Side-chain replacements in an antibody Fv directed at a HicA family toxin

A protein surface that mixes charged side chains, small apolar patches and exposed backbone poses a chemical problem: a binder must cover the apolar groups without stripping water from polar ones and leaving them unpaired. The site considered here, on an addiction module toxin of the HicA family, was of this kind.

Target sequence: MSSRLPRVSATEVIKVLEKIGFALSRQSGSHKIYKNAEGRRVTMPYHGNTILKLKTFKSILSDAGLTIEEFIELLKSS

Starting Fv: VH: QVQLVQSGAEVKKPGASVKVSCKAFGYDFLDYGIHWVRQAPGQGLEWVGWILPILGRTNYAQKFQGRVTMTRDTSISTAYMELSRLRSDDTAVYYCARSKNVTFRLDIWGQGTMVTVSS VL: DIQMTQSPSSVSASVGDRVTIACRASESVENYLNWYQQRPGKAPQLLIYAASNLQSGVPSRFSGSGSGTDFTLTINSLQPEDFATYYCQQGLSFPTTFGGGTKLEIK

In silico complex, binder last:
Amino acid sequence: MSSRLPRVSATEVIKVLEKIGFALSRQSGSHKIYKNAEGRRVTMPYHGNTILKLKTFKSILSDAGLTIEEFIELLKSS
Amino acid sequence: QVQLVQSGAEVKKPGASVKVSCKAFGYDFLDYGIHWVRQAPGQGLEWVGWILPILGRTNYAQKFQGRVTMTRDTSISTAYMELSRLRSDDTAVYYCARSKNVTFRLDIWGQGTMVTVSS
Amino acid sequence: DIQMTQSPSSVSASVGDRVTIACRASESVENYLNWYQQRPGKAPQLLIYAASNLQSGVPSRFSGSGSGTDFTLTINSLQPEDFATYYCQQGLSFPTTFGGGTKLEIK
């Protein structure tokens, strides 16, 4: 069990994004666009409970400005 | 019951630093961001900056960049704002206020801390 | 930075009057607009968030409207406790910014 890149769904990632101020900005085809107050933009696949591909998850972390350690801390919090 | 309690009034000379504390009661400190807002005598509200306690991330108004530091101690549910190189136009009441995560809806405010900077 | 302009800067009114206060943003803030009341010597208190939603415990005589750049706070049937200063605030982006305030005084 490595904490470097957990296996997470879009739903789990959205919950973390909301904790750091991202909100749904628009839906475009099969994707949702989330934005935050810092001007960051994250594109989410529309497939809620499916585990994200690792490439997609890495891209989301980068776009959100999150380290993996920060993501894990936020995922554990209520 | 839910409240923010700030440290007492401060009188400082120009060039000094001040550190104001803001202790949270009655809620989970890690679920809310802390904003600092000041109000000079007879003036409006001016945002100083924000800290997200769960991560320790900050964002400061450009005017204060390089002079302000916001920190927290999660073990005692307390946020701090330190302002250095004080000048007379820093004289104001400094408020802390909470918002859910990274939002700007300031639903609970501290009582305010008067900081007076005079020669 | 998004500038917030309030008008009027002050208004005199009587108990029972209807008062409107305007807030204009220098660029669209969508519905991310909050209103605060500050009584003399006290910290501000949240009245309205997301342009039109009343904060818990706020009397229904307060209402907010608008979106984009132009917003209004309305107080119907003023009460003695409503004489205070009112601030709008954009909550779209850092840095959050406040209007200059509107002081509501008893006539």

All structures and binding outcomes were predicted from models of the interface, and none was measured. Residues were numbered sequentially along each chain, not by an antibody convention. Each trial was made on, and compared with, the best design up to that point, termed the reference.

1. Light-chain S93M replaced a CDR-L3 serine that grazed target Ala37. The predicted affinity roughly equalled that of the reference. Methionine packed against Ala37, but the added contact apparently offered little net benefit, and serine was retained.

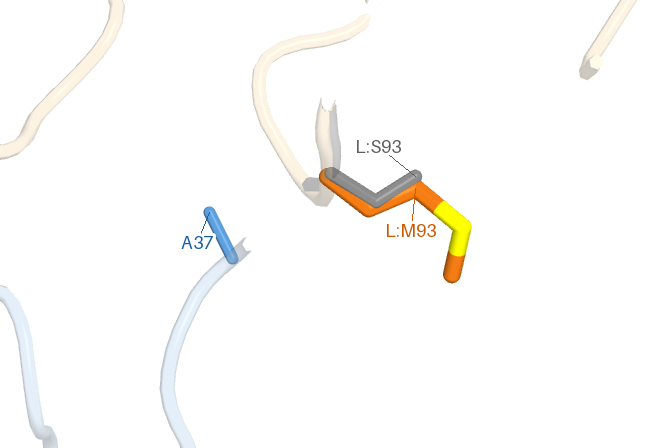
Light-chain S93M beside target Ala37, with the old side chain gray, the new one orange and the target blue. Each close-up shows one of several predicted models, with close polar atoms joined by dashes; the text counts only contacts that most of the models share.

2. Heavy-chain R57Q replaced a CDR-H2 arginine that formed a salt bridge with target Glu70 and a hydrogen bond to the Gly65 backbone. Modelled binding seemed weaker than for the reference. The variant could not be placed reliably; glutamine, shorter and neutral, probably could not maintain both interactions.

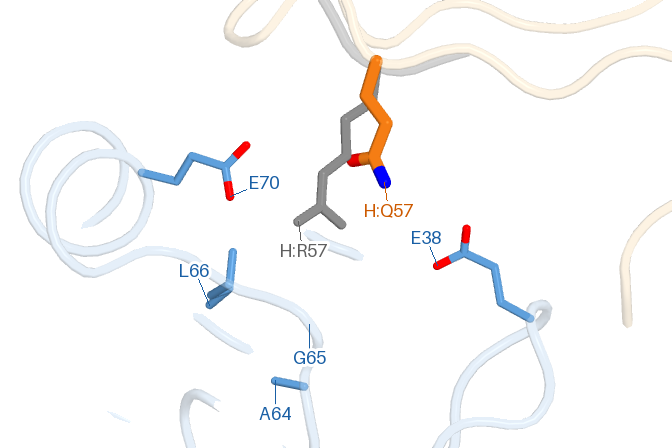
Heavy-chain R57Q, overlaid on the reference pose, with target Glu38, Gly65 and Glu70.

3. Light-chain S93F put an aromatic ring in place of the serine bordering target Ala37. Predicted binding worsened. No dependable pose emerged, although the tolerance of methionine suggested that a rigid ring was harder to accommodate than a flexible chain.

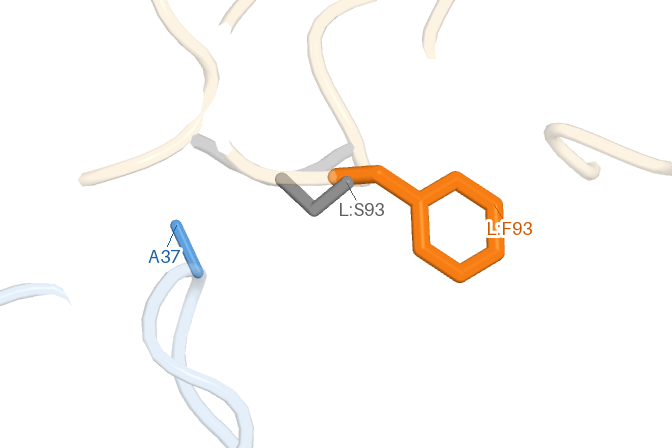
Light-chain S93F, overlaid on the reference pose, with target Ala37.

4. Light-chain L92D and S93L changed two neighbours that each brushed target Ala37. The modelled interaction kept about the strength of the reference, and neither replacement was adopted. Leu93 packed against Ala37, while Asp92 remained marginal. The two could have been individually neutral or could have offset each other.

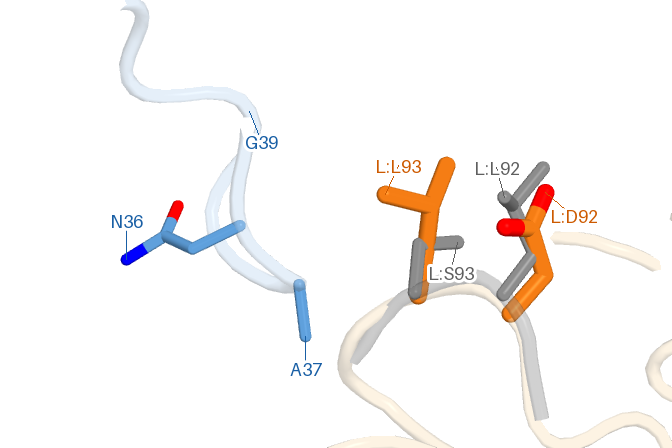
Light-chain L92D and S93L with target Asn36, Ala37 and Gly39.

5. Heavy-chain F104R replaced a CDR-H3 phenylalanine resting on target Ala37. With arginine installed, predicted affinity rose sharply, and the variant became the reference. Arg104 preserved the packing and added a hydrogen bond to the target Gly21 backbone, suggesting that an aliphatic stem with a polar tip suited this spot better than a ring. Heavy-chain Arg57 also switched its salt bridge from target Glu70 to Glu38, coming near the like-charged Arg40.

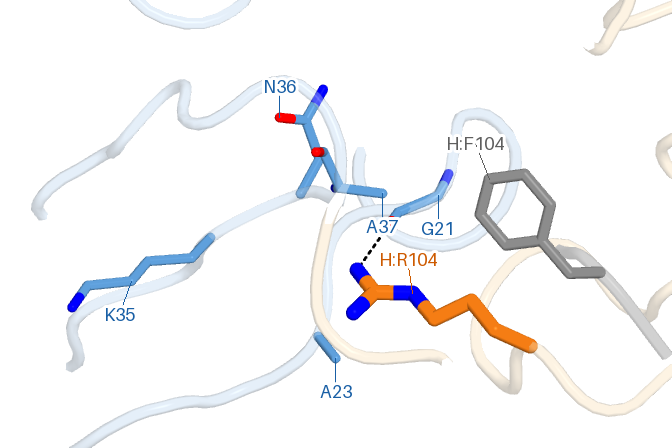
Heavy-chain F104R with target Gly21, Lys35, Asn36 and Ala37.

6. Heavy-chain I54Y and light-chain S93F replaced, respectively, a CDR-H2 isoleucine packed against target Leu74 and the serine beside target Ala37. With both in place, the Fv was expected to bind far worse. Its pose was uncertain. Phe93 had already been unfavorable alone, so the loss could not be assigned specifically to Tyr54.

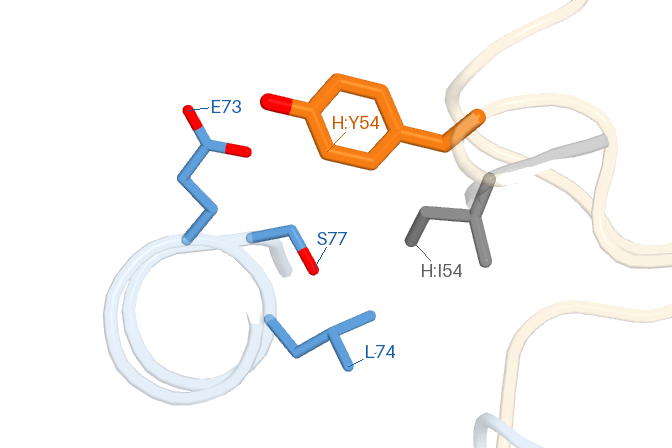
Heavy-chain I54Y with target Glu73, Leu74 and Ser77.

7. Heavy-chain R57Y and N59K were combined in CDR-H2. Arg57 had paired with target Glu38 and bonded to the Gly65 backbone, whereas Asn59 only skimmed Glu38. The predicted affinity trailed that of the reference by a wide margin. The new contacts could not be established, but a nearby lysine apparently did not substitute for the arginine.

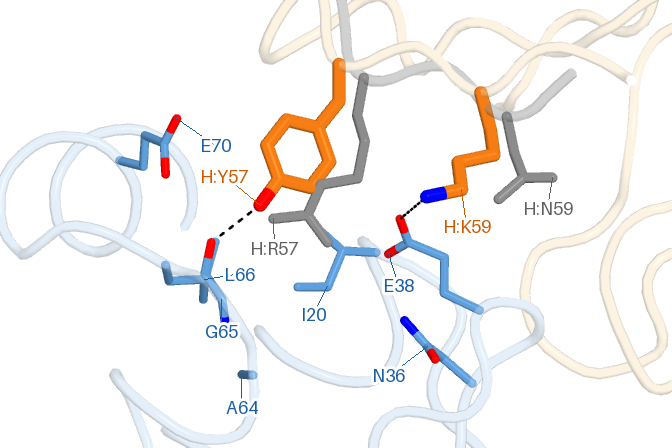
Heavy-chain R57Y and N59K with target Glu38, Gly65 and Glu70.

8. Heavy-chain R57N changed only the arginine that engaged target Glu38 and Gly65. Computed binding seemed far weaker than for the reference, and no trustworthy pose resulted. Like glutamine and tyrosine, asparagine can donate hydrogen bonds, so the position probably required arginine's combination of charge and reach.

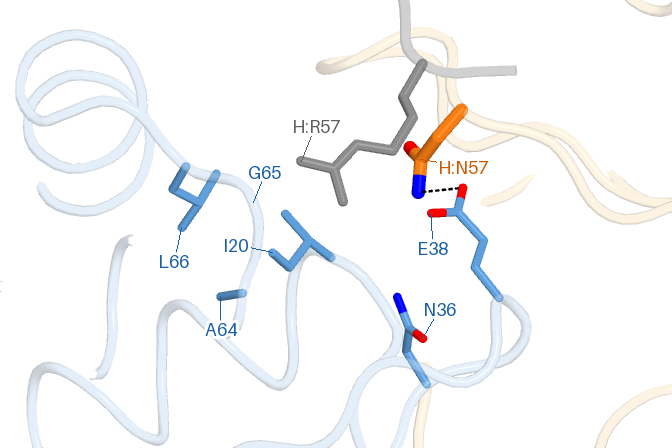
Heavy-chain R57N with target Glu38, Ala64 and Gly65.

9. Light-chain F94I replaced a CDR-L3 residue that lay against target Ala37 and Glu38 and shared a backbone-to-backbone hydrogen bond with Ala37. Predicted binding worsened greatly, and the geometry was unresolved. The beta-branched isoleucine may have lacked the ring's broad packing face or disturbed the backbone pairing.

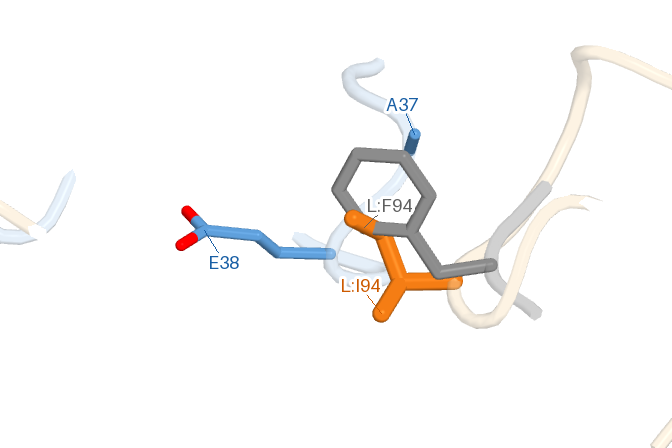
Light-chain F94I with target Ala37 and Glu38.

10. Heavy-chain V102L lengthened a CDR-H3 valine that, in this reference, contacted target Glu18 and Ala23. The modelled interaction lost strength. Leucine retained Glu18 but no longer packed against Ala23, suggesting that the compact valine fitted better between them.

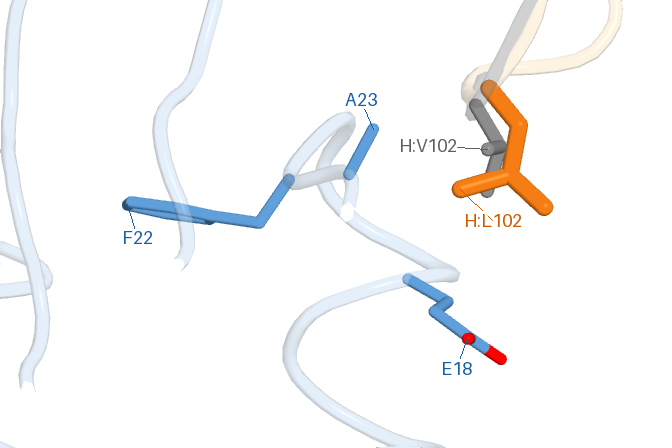
Heavy-chain V102L with target Glu18, Phe22 and Ala23.

11. Heavy-chain N101Y replaced a CDR-H3 asparagine that leaned on target Lys19 and hydrogen-bonded to its backbone. When tyrosine was introduced, predicted affinity fell. The packing persisted without the hydrogen bond, which had probably depended on a short amide at the right distance.

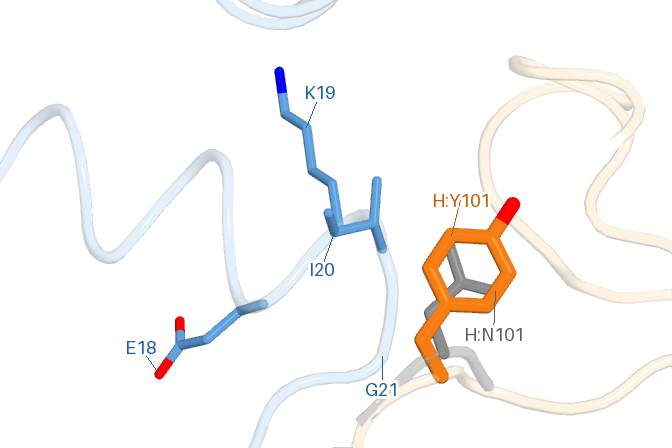
Heavy-chain N101Y with target Glu18, Lys19, Ile20 and Gly21.

12. Light-chain S93L, this time alone, replaced the serine at the edge of target Ala37. The Fv was predicted to bind better, and it became the reference. Leucine packed against Ala37, perhaps with less flexibility to lose than methionine and less bulk than phenylalanine. Trial 4 had included light-chain Asp92 and lacked heavy-chain Arg104, and either difference might explain its level result.

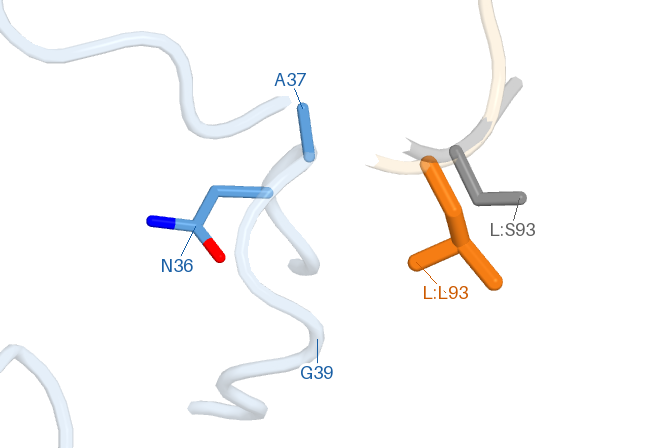
Light-chain S93L with target Asn36, Ala37 and Gly39.

13. Light-chain L93G removed the side chain now resting on target Ala37. The computed affinity fell far behind that of the reference, with no reliable placement of the variant. Besides giving up apolar contact, glycine may have loosened the loop next to light-chain Phe94.

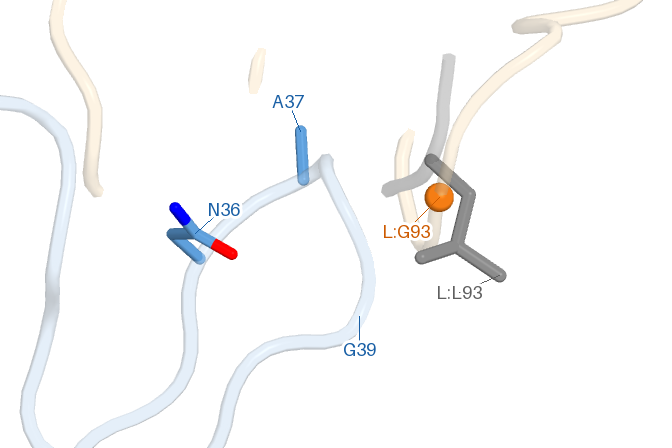
Light-chain L93G with target Asn36, Ala37 and Gly39.

14. Heavy-chain R104F was paired with light-chain L92N. Arg104 had bonded to the backbones of target Gly21 and Lys35 and packed against Asn36 and Ala37, both of which Leu92 grazed. Predicted binding seemed much weaker than for the reference. Phe104 kept only the Ala37 packing, and Asn92 remained peripheral. Heavy-chain Arg57 lost its salt bridge to target Glu38, and heavy-chain Asn101 its bond to target Lys19. Trial 5 pointed to removal of arginine as the likely cause, although Asn92 may have contributed.

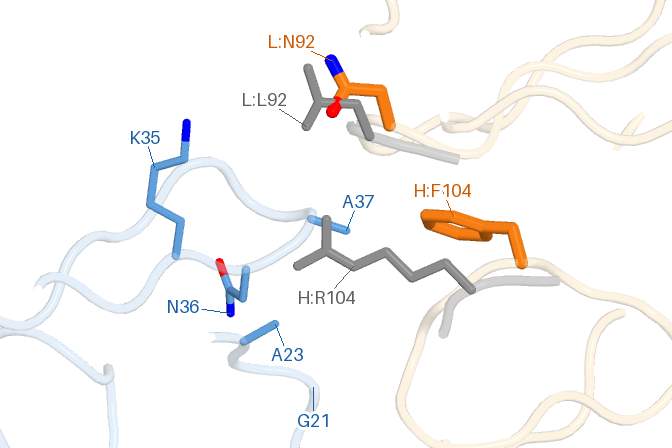
Heavy-chain R104F and light-chain L92N with target Gly21, Lys35, Asn36 and Ala37.

15. Light-chain L92Y and T96F replaced the leucine skirting target Asn36 and Ala37 and a CDR-L3 threonine without persistent target contact. The modelled interaction gained strength, and both replacements entered the reference. Phe96 packed against Ala37, Tyr92 lightly touched target Lys35 through Ala37, and heavy-chain Arg57 gained a hydrogen bond to the target Ala64 backbone. Fuller burial of Ala37 was a plausible explanation, but neither replacement was tested alone.

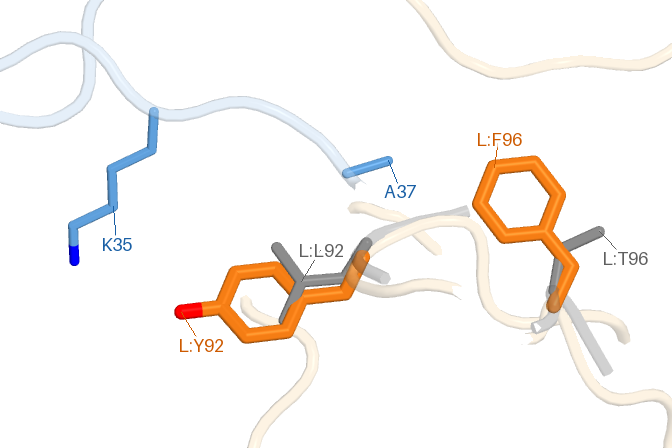
Light-chain L92Y and T96F with target Lys35 and Ala37.

16. Heavy-chain W50P and L55F altered CDR-H2, where tryptophan lay against target Glu38 and leucine against Glu70 and Leu74. With this pair, the Fv was expected to bind worse. Pro50 made no lasting contact, while Phe55 additionally reached target Glu73. Heavy-chain Arg57 exchanged target Glu38 for Glu70, moved away from Arg40 and lost its Ala64 bond. Packing was gained by heavy-chain Val102 on target Ala23 and light-chain Leu93 on target Ala37, but the losses around Glu38 may have outweighed it. The two replacements' effects were not separated.

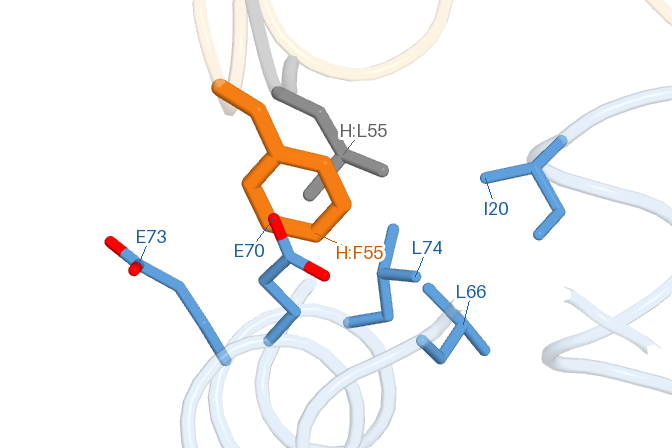
Heavy-chain L55F with target Glu70, Glu73 and Leu74.

17. Light-chain Y92R replaced the tyrosine in glancing contact with target Lys35, Asn36 and Ala37. The predicted affinity approximately matched that of the reference, which kept tyrosine. Arginine only brushed Asn36 and Ala37, consistent with a peripheral position tolerant of varied chemistry.

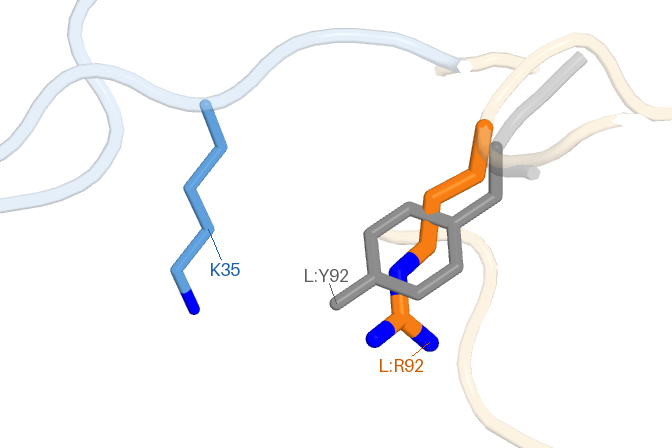
Light-chain Y92R with target Lys35.

18. Light-chain A51V enlarged a CDR-L2 alanine that had no sustained target contact. Computed binding seemed level with the reference, and alanine was retained. Valine also stayed clear of the target, which probably explained the result.

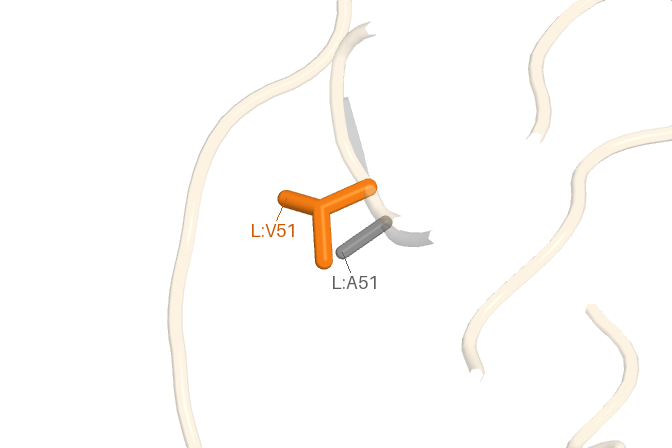
Light-chain A51V, with no target residue near enough to be drawn.

The best design overall was that of trial 15, carrying heavy-chain F104R and light-chain L92Y, S93L and T96F. Its interface was modelled with confidence, and it was predicted to bind far better than the starting Fv.

Final Fv: VH: QVQLVQSGAEVKKPGASVKVSCKAFGYDFLDYGIHWVRQAPGQGLEWVGWILPILGRTNYAQKFQGRVTMTRDTSISTAYMELSRLRSDDTAVYYCARSKNVTRRLDIWGQGTMVTVSS VL: DIQMTQSPSSVSASVGDRVTIACRASESVENYLNWYQQRPGKAPQLLIYAASNLQSGVPSRFSGSGSGTDFTLTINSLQPEDFATYYCQQGYLFPFTFGGGTKLEIK

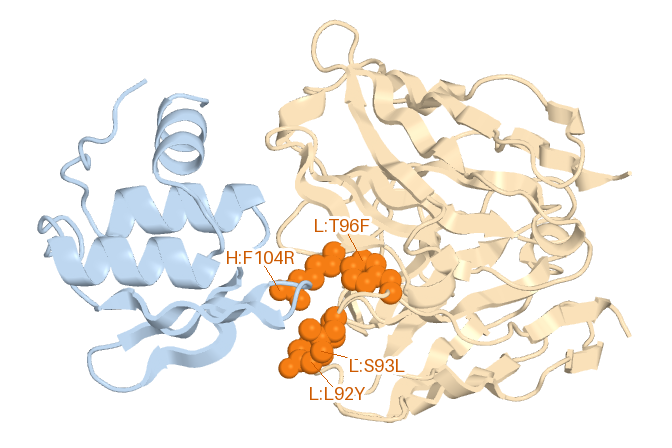
The final complex, with the target pale blue, the Fv pale orange and side chains differing from the start as orange spheres.

The predictions favored a binder that surrounded target Ala37 and Glu38 with packing groups and supplied hydrogen bonds to the target backbone. In the heavy chain, this meant two arginines: Arg57, pairing with target Glu38 and bonding to Ala64 and Gly65, and Arg104, bonding to target Lys35 while covering Asn36 and Ala37. A short amide was preferred at heavy-chain position 101 and a compact valine at 102. Heavy-chain Trp50 covered target Glu38, and the aliphatic Leu52, Ile54 and Leu55 met the target helices at Ile20, Glu70 and Leu74.

In the light chain, the predictions favored phenylalanine at 94, phenylalanine at 96 together with Tyr92, and leucine at 93, although its packing on target Ala37 was not a steady feature of the final model. Light-chain positions 51 and 92 appeared permissive. The changes to avoid, by the same predictions, were loss of either heavy-chain arginine, bulkier residues at heavy-chain 101 or 102, the heavy-chain W50P and L55F pair, isoleucine at light-chain 94, and glycine or phenylalanine at light-chain 93.